Substitutions in a minibinder against a DUF952 domain-containing protein

The target is a DUF952 domain-containing protein, modelled with this sequence: MIYSIISQSVWEQVSKESVYAPDSLETDGFIHCSTKEQIPWVAAQYYAGRTDLLLLGIDEKALKPELVYEDLYELNELFPHIYGELNLDAVKKVIPFPPNEEGVLVFPE

The starting minibinder, which is the first template: SEANLTPKQREVLEGVRVVYEDVLAEVAEDGEIAARLRRRWEEVVEEAGRYPSAEELLKAFVRAMNEALGPGKAFVLLRNNSTFYAIHRFIRQ

Predicted complex (target, then binder):
């Protein structure tokens, strides 16, 4: 299972469609995803203080576009990148992702 | 030397220079960090013809950023850099 971080408002709009095409497909060439273990670090870098987030749980085997694990930032970690529109029938979980009592975004149990 | 660069490596080197200048501008207030970044950039340029591919040249630049700025700093500074992603897309073609 791989995960994408999305705002609640964006999800309300795009969940009505069959595909999700975020701006990163045009600007970056892919959709940014993370493993469960990578989520806390990514969230701390770019989403700190956000209270309006969801995690999309994506089944890799159900993805239609190309999925590439790569290390663009020389972190010595491979990150999953989706090179194409996310077919929403590959999204198997939608999980609230609020900060904990200490204000930290940790993977929900 | 630059004379040993493939056409693809030359395009990547031109692009990474733009990214380098963007990042240098962001860290310019810290003279010590800026000096380290400039030194690492110069090393990448001097060795550009020794990398086996355009992809390895780009990776060398990203490693140079992390070495100059600190672990994982390339992730923070490159995530919103459109030139960096344009280079990545060019390499994938």
């Amino acid at each position: 299972m791989i995960y994408s971080i999305i705002s609640q408002s964006v999800w309300e709009q795009v969940s009505k469609e069959s595909v999700y095409a975020p701006d990163s497909l045009e600007t970056d060439g892919f959709i940014h995803c993370s493993t469960k273990e990578q989520i806390p670090w990514v969230a701390a870098q770019y989403y700190a203080g956000r209270t309006d987030l969801l995690l999309l749980g994506i089944d890799e085997k159900a993805l239609k576009p190309e999925l590439v694990y790569e290390d663009l930032y020389e972190l010595n970690e491979l990150f999953p990148h989706i090179y194409g529109e996310l077919n929403l029938d590959a999204v198997k979980k939608v999980i609230p992702f609020p900060p904990n009592e200490e204000g930290v975004l940790v993977f929900p149990e | 030397s630059e004379a040993n660069l493939t056409p693809k490596q030359r395009e990547v080197l031109e692009g990474v220079r733009v990214v380098y200048e963007d990042v240098l501008a962001e860290v310019a207030e810290d003279g010590e960090i800026a000096a380290r970044l400039r030194r690492r950039w110069e090393e990448v340029v001097e060795e550009a013809g020794r990398y086996p591919s355009a992809e390895e040249l780009l990776k060398a630049f990203v490693r140079a950023m992390n070495e100059a700025l600190g672990p994982g700093k390339a992730f923070v500074l490159l995530r919103n850099n459109s030139t960096f992603y344009a280079i990545h897309r060019f390499i994938r073609q």

Every structure and every verdict on binding here is a prediction drawn from a computer model of the interface, not a measurement.

What happens when the binder takes F75R, L78F and Y85A? The variant is expected to reduce affinity greatly. In the template, binder F75 lies against target W41, Q45, Y46, Y73 and L75, while binder L78 and Y85 both engage target Y73. The variant cannot be placed reliably, so its contacts are unknown, but losing aromatic packing is a plausible cause.

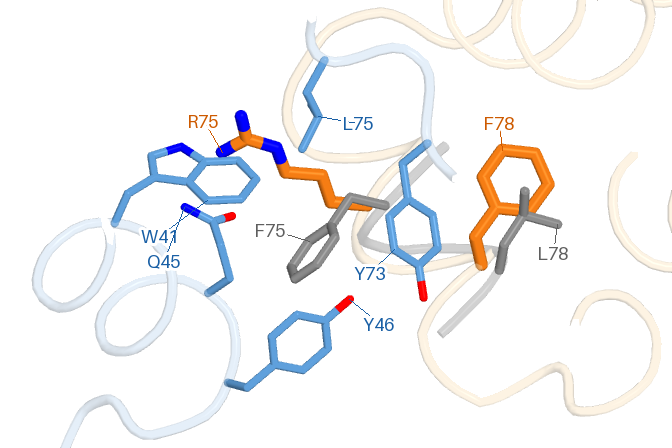
F75R and L78F overlaid on the template's pose near target W41, Y46 and Y73, with old side chains gray, new ones orange and target residues blue. In every panel, a dashed line is a polar contact in that particular model; the discussion ignores those that don't recur across predictions.

How do F75I, F84K and R89H fare? Predicted affinity falls sharply, and no dependable complex emerges. In the template's fifth helix, F84 rests against target L72 and Y73, and R89 hydrogen bonds to the backbone of target T27. Lysine would bring a charge to a hydrophobic contact, which may be part of the cost.

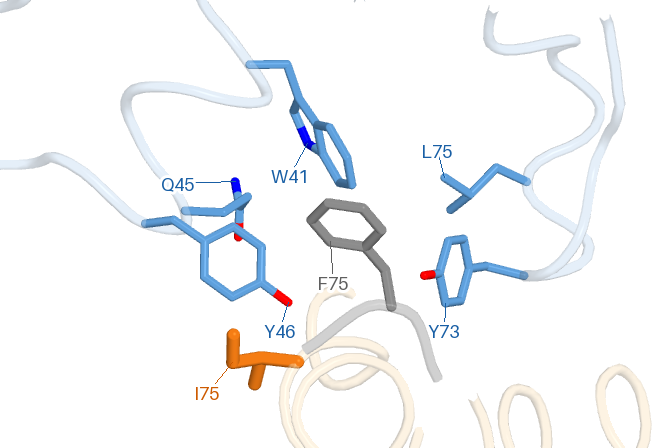
F75I overlaid on the template's pose, near target W41, Q45, Y46 and Y73.

What follows from F75L, L78V, R79A and R92V? A large reduction in affinity is expected, with the binder's position left uncertain. Every substitution shrinks an interface side chain. Among the contacts at risk are binder R79 against target Y46 and the salt bridge from binder R92 to target E66.

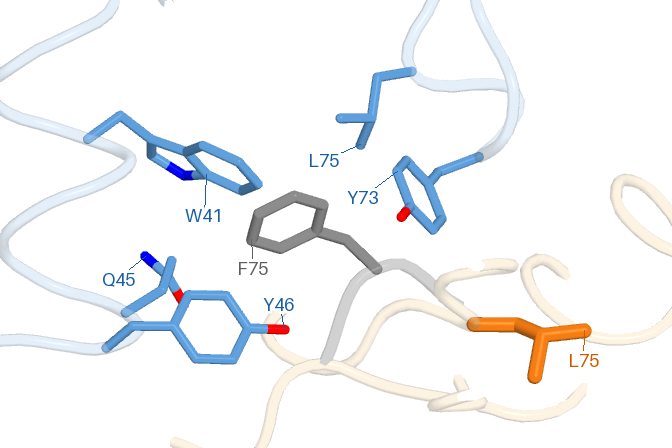
F75L superimposed on the template's pose, beside target W41, Y46 and Y73.

What do R38E, V62L, Y85L and H88R do together? They are expected to reduce affinity substantially, and the model finds no convincing arrangement. The template's Y85 covers target D28 and F30 and hydrogen bonds to target Y73. A leucine side chain cannot make that bond, though the other substitutions may share the blame.

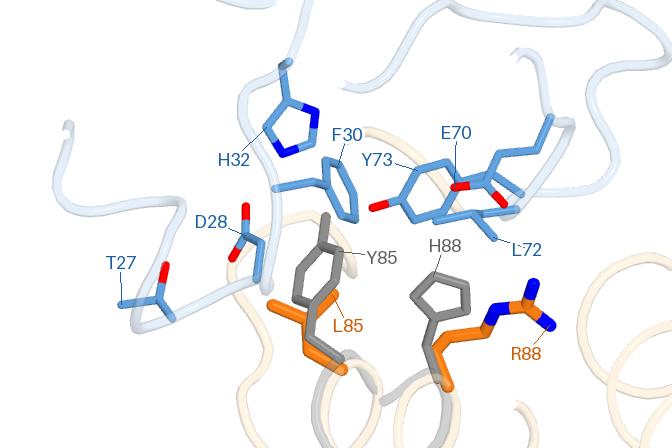
Y85L and H88R with target D28, F30, E70, L72 and Y73.

How does the binder respond to P52G, V62L, F75R and H88R? Its predicted affinity drops steeply, with no trustworthy placement. Binder P52 sits in a loop without lasting target contact, where glycine could add flexibility. Arginine at binder position 75 would also put a charge among the target's aromatic rings.

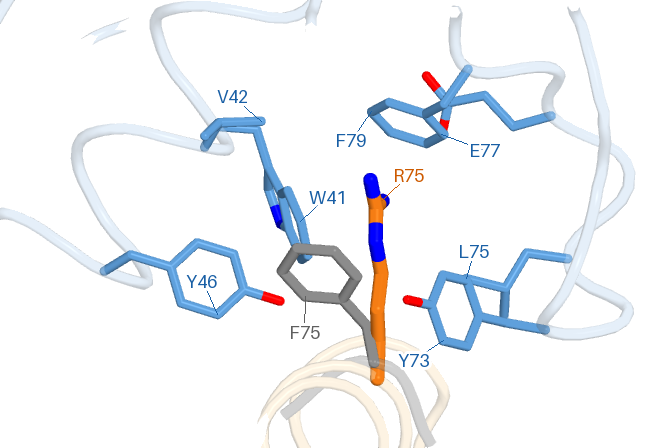
F75R with target W41, V42, Y46, Y73 and L75.

What is the effect of G72D, F75R, F84I and H88R? Affinity is expected to be much reduced. The template's G72 only grazes target L75, whereas its F75 and F84 both lean on target Y73. The new contacts are unresolved, but replacing both rings may leave that tyrosine poorly enclosed.

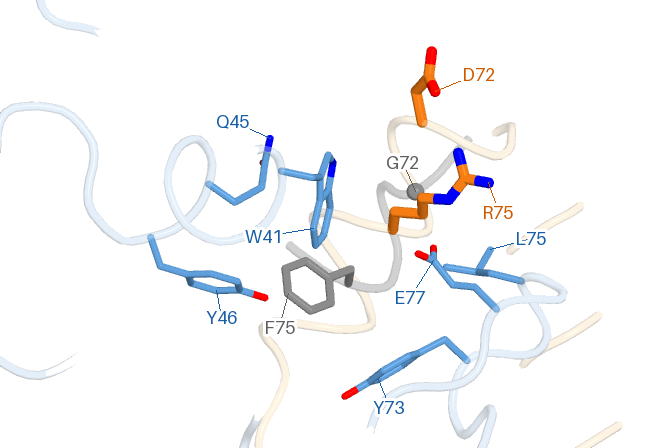
F75R and G72D with target W41, Y46, Y73, L75 and E77.

Where do F75E, R79L and Y85I lead? The result is a large predicted loss of affinity and no settled binding mode. Glutamate is probably costly to bury where binder F75 sat. Isoleucine also lacks the hydroxyl that binder Y85 can offer target Y73.

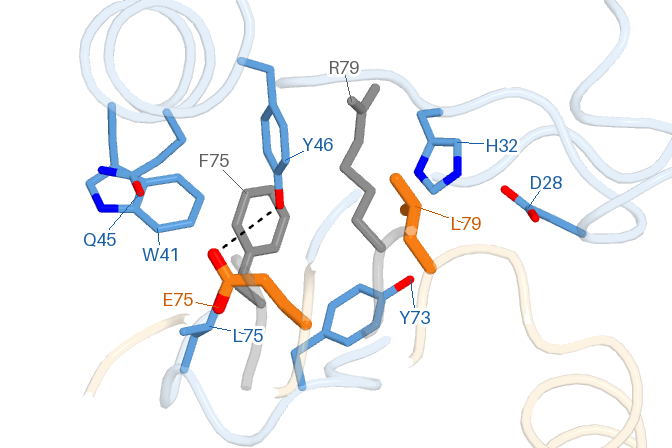
F75E and R79L with target H32, W41, Y46 and Y73.

What about R40L, F75R and Y85A? This variant is expected to reduce affinity severely, and its docking is uncertain. Binder R40, in the second helix, has no steady partner on the target. Suspicion therefore falls more on the loss of the rings at binder positions 75 and 85.

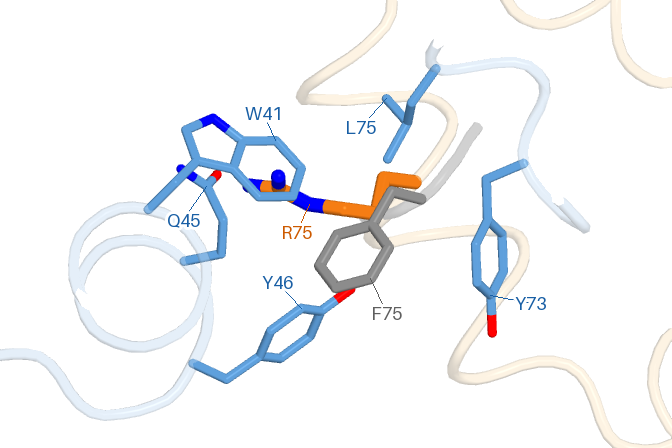
F75R laid over the template's pose, near target W41, Q45, Y46 and Y73.

How does a variant with V62L, F75A, Y85H and H88R compare? It is predicted to bind far more weakly. Binder A75 keeps the backbone hydrogen bond to target Y46 and still touches target Y73 and L75, but no longer packs against W41, Q45 or Y46. Binder H85 stays on target D28 and F30 without the bond to Y73.

Binder L62 keeps valine's partners, target Y73 and E74. Binder R88 bonds to the backbone of target D28 in place of target Y83, and binder R92 loses target E66 and Y83. The shrunken aromatic contact and lost polar links plausibly add up.

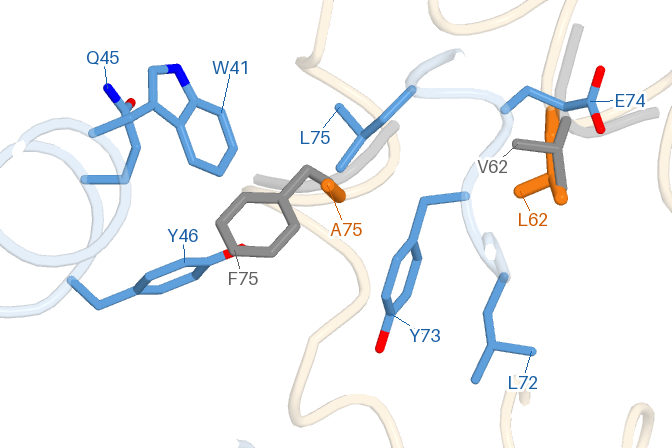
F75A and V62L with target W41, Y46, Y73, E74 and L75.

What comes of Y85N, R89H and R92M? Together they are expected to reduce affinity greatly, and no reliable complex is found. In the template, these fifth-helix positions reach target T27, D28, F30, E66, Y73 and Y83. Binder F75 is untouched, which suggests that it cannot hold the interface alone.

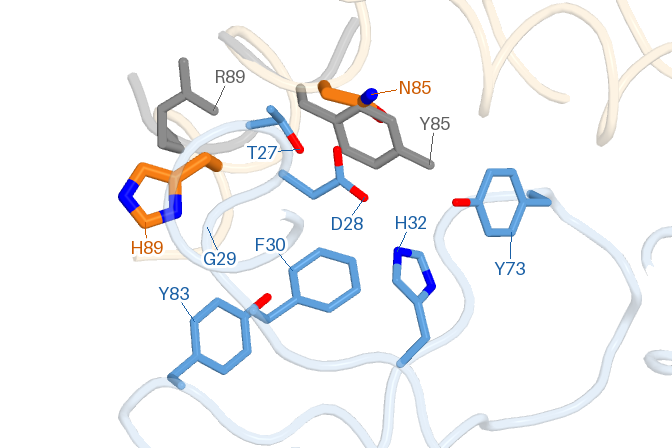
Y85N and R89H overlaid on the template's pose, near target T27, D28, F30 and Y73.

How do F75A, L78F and Y85R affect binding? Modelled affinity is much lower, and the geometry is uncertain. Binder L78 rests on target Y73 in the template, but a ring at that position apparently cannot make up for removing those at binder positions 75 and 85.

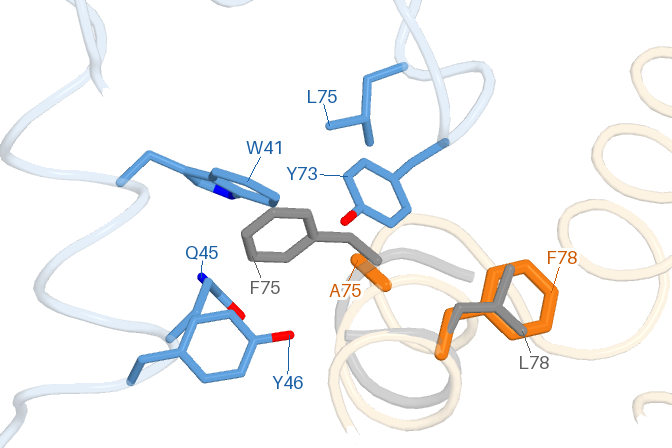
F75A and L78F superimposed on the template's pose, beside target W41, Y46 and Y73.

What if F75A and Y85R come with H88R instead? Again a large reduction in affinity is expected, without a credible placement. Alanine probably leaves the surface around target W41 uncovered. Arginine at binder position 85 could in principle pair with target D28, but any such benefit fails to rescue this combination.

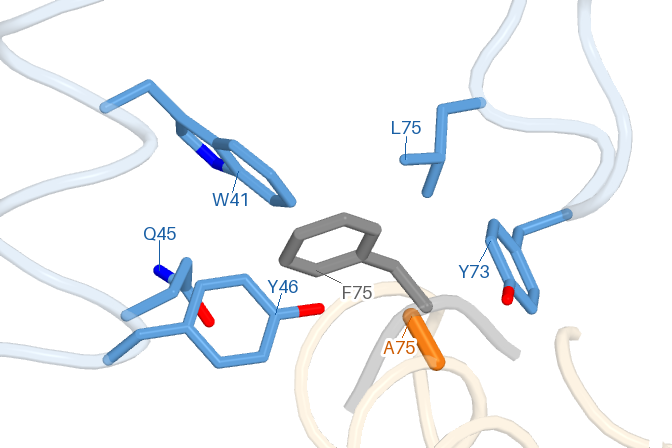
F75A with target W41, Q45, Y46, Y73 and L75.

What results from V16L, A28R, R38E and H88R? This variant is expected to enhance affinity greatly, and it becomes the template with all its substitutions. Binder H88 touched target L72 and hydrogen bonded to target Y83, whereas R88 keeps L72 and forms a salt bridge with target E70. Binder F75 trades target Y46 for V42, and binder V76 settles against target Q45 and Y46. Both lose their backbone bonds to Y46.

The salt bridge is a tempting explanation, but H88R also appeared in several unfavorable variants. The other substitutions, in the first two helices, make no steady target contact and might act through the binder's fold. None can be credited alone.

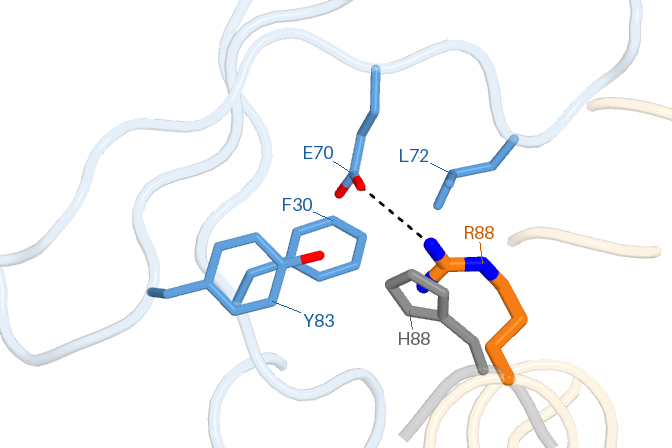
H88R with target F30, E70, L72 and Y83.

How does this template respond to V62L, N80H and Y85R? Predicted affinity falls a long way, and the binder has no well-defined position. The template's N80 both touches and hydrogen bonds to target Y46, a fit that the bulkier histidine may spoil. Losing binder Y85 or enlarging binder V62 could matter as well.

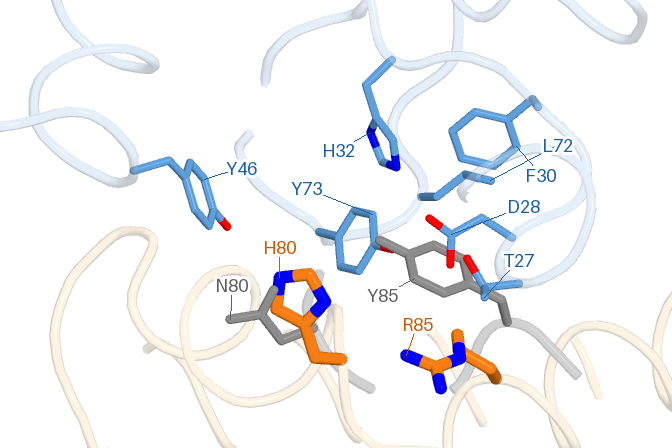
Y85R and N80H with target D28, F30, Y46 and Y73.

What do R63M, N66E, R79A and R89Q bring? They are expected to reduce affinity markedly. In the template, binder R63 forms a salt bridge with target E74, and binder N66 bonds to the backbone of target Y73 and E74. Binder R79 lies along target H32 and Y46 and bonds to Y47. The variant's contacts are unclear, but removing arginines and adding a glutamate probably suits this acidic site poorly.

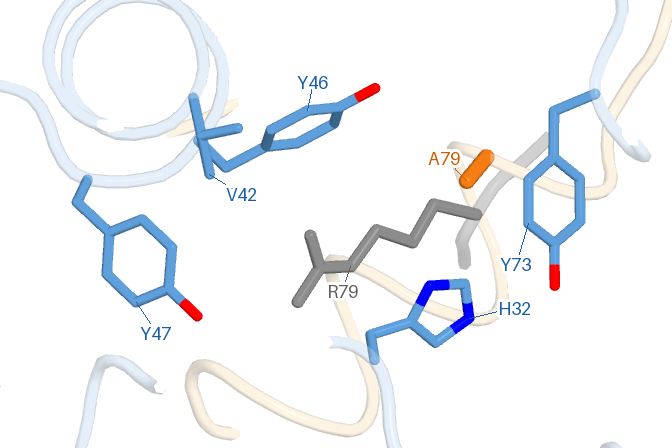
R79A with target H32, V42, Y46, Y47 and Y73.

What changes with V62I, R63K and G72F? Binding is predicted to be far weaker. Binder I62 retains target Y73 and E74, while binder K63 still touches E74 but loses the salt bridge. Binder F72 presses on target W41, which glycine only brushed, and binder F75 shifts from target V42 and Q45 toward Y46 and L75. Binder R79 switches its hydrogen bond from target Y47 to H32. Either the lost bridge or this rearrangement could outweigh the added ring.

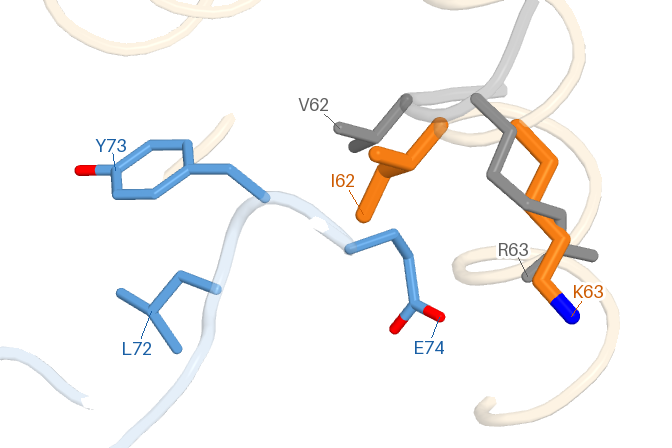
V62I and R63K with target L72, Y73 and E74.

How do V19I, K73E and R88H turn out? They are expected to enhance affinity, and the variant becomes the template. The restored binder H88 keeps target L72 but gives up the salt bridge to target E70. Binder F84 and Y85 gain contact with target L72, while binder R89 loses its bond to target T27.

Binder positions 19 and 73 have no steady target contact before or after. Closer packing around target L72 may help, but the contacts do not settle the cause. Arginine at binder position 88 is evidently dispensable in this setting.

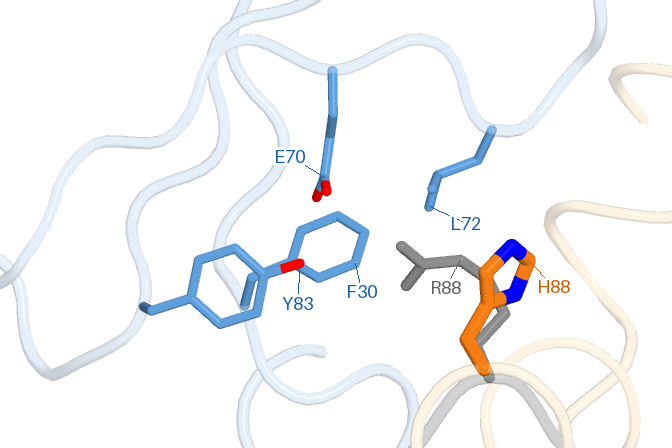
R88H with target F30, E70, L72 and Y83.

What is the outcome of V27E, R36E, E38R and N80H? A large drop in affinity is expected, and no dependable complex is modelled. Of these binder positions, only N80 steadily contacts the target, at Y46. Both variants carrying N80H fare badly, which hints that asparagine fits better, although the charge changes could also disturb the binder's helices.

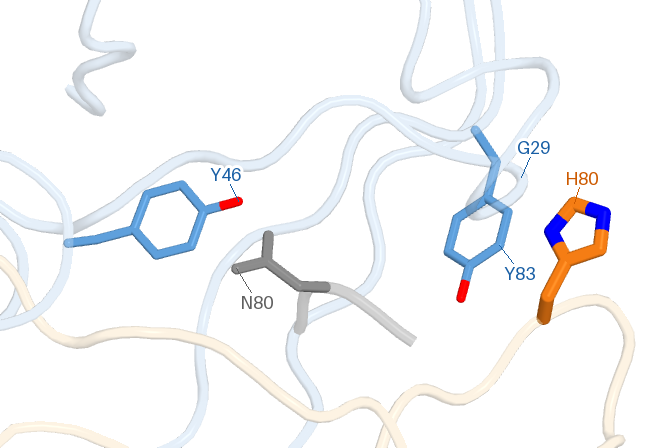
N80H overlaid on the template's pose, near target G29, Y46 and Y83.

What happens with F75I, V76L, L78G and R92D? The variant is expected to reduce affinity heavily, and its placement is unresolved. Glycine removes the side chain that binder L78 sets against target Y73 and may loosen the fourth helix. In this template, binder R92 forms a salt bridge with target E70 and bonds to target Y83, so aspartate could turn attraction into repulsion.

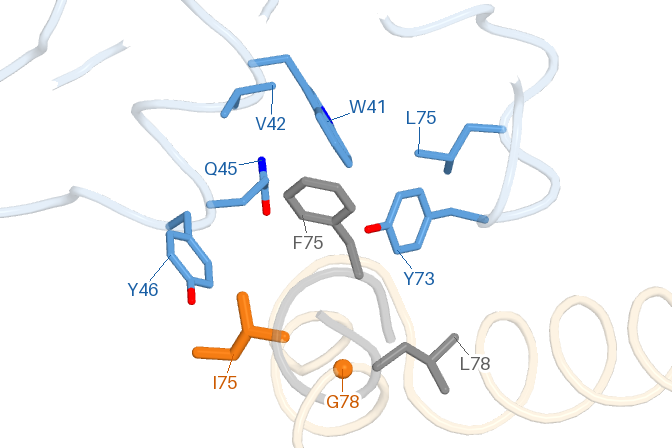
F75I and L78G laid over the template's pose, near target W41, Q45, Y46 and Y73.

The best design overall carries V16L, V19I, A28R, R38E and K73E, and has this sequence: SEANLTPKQREVLEGLRVIYEDVLAEVREDGEIAARLERRWEEVVEEAGRYPSAEELLKAFVRAMNEALGPGEAFVLLRNNSTFYAIHRFIRQ

Its interface is modelled with confidence, and its predicted affinity is far above that of the start. None of the retained substitutions steadily touches the target, so direct contacts do not explain the gain. They may help the helices present interface residues that were already there.

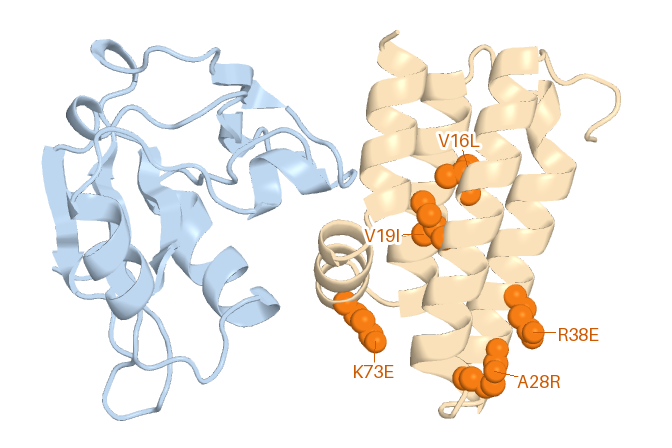
The whole final complex, with the target pale blue, the binder pale orange and side chains that differ from the start as orange spheres.

The predictions favor a binder that surrounds the target's L72, Y73 and E74 loop with hydrophobic side chains at V62, L78 and F84. They favor phenylalanine at binder position 75, spanning target W41, Q45 and Y73, and tyrosine at position 85, covering target D28, F30 and L72 while bonding to Y73. Binder V76 adds packing against target Q45 and Y46, and either histidine or arginine at binder position 88 can rest on target L72.

Around this core, the favored polar contacts are binder R63 with target E74, binder R92 with target E70 and Y83, binder N66 with the target loop's backbone, and binder R79 and N80 with the target's Y46 and Y47 region. The predictions disfavor combinations that replace the aromatic anchors, strip the interface arginines at 63, 79 or 92, or put acidic residues near target E70 and E74. Because every variant combines substitutions, these preferences remain inferences. They point toward preserving the contact face and varying the helices that support it.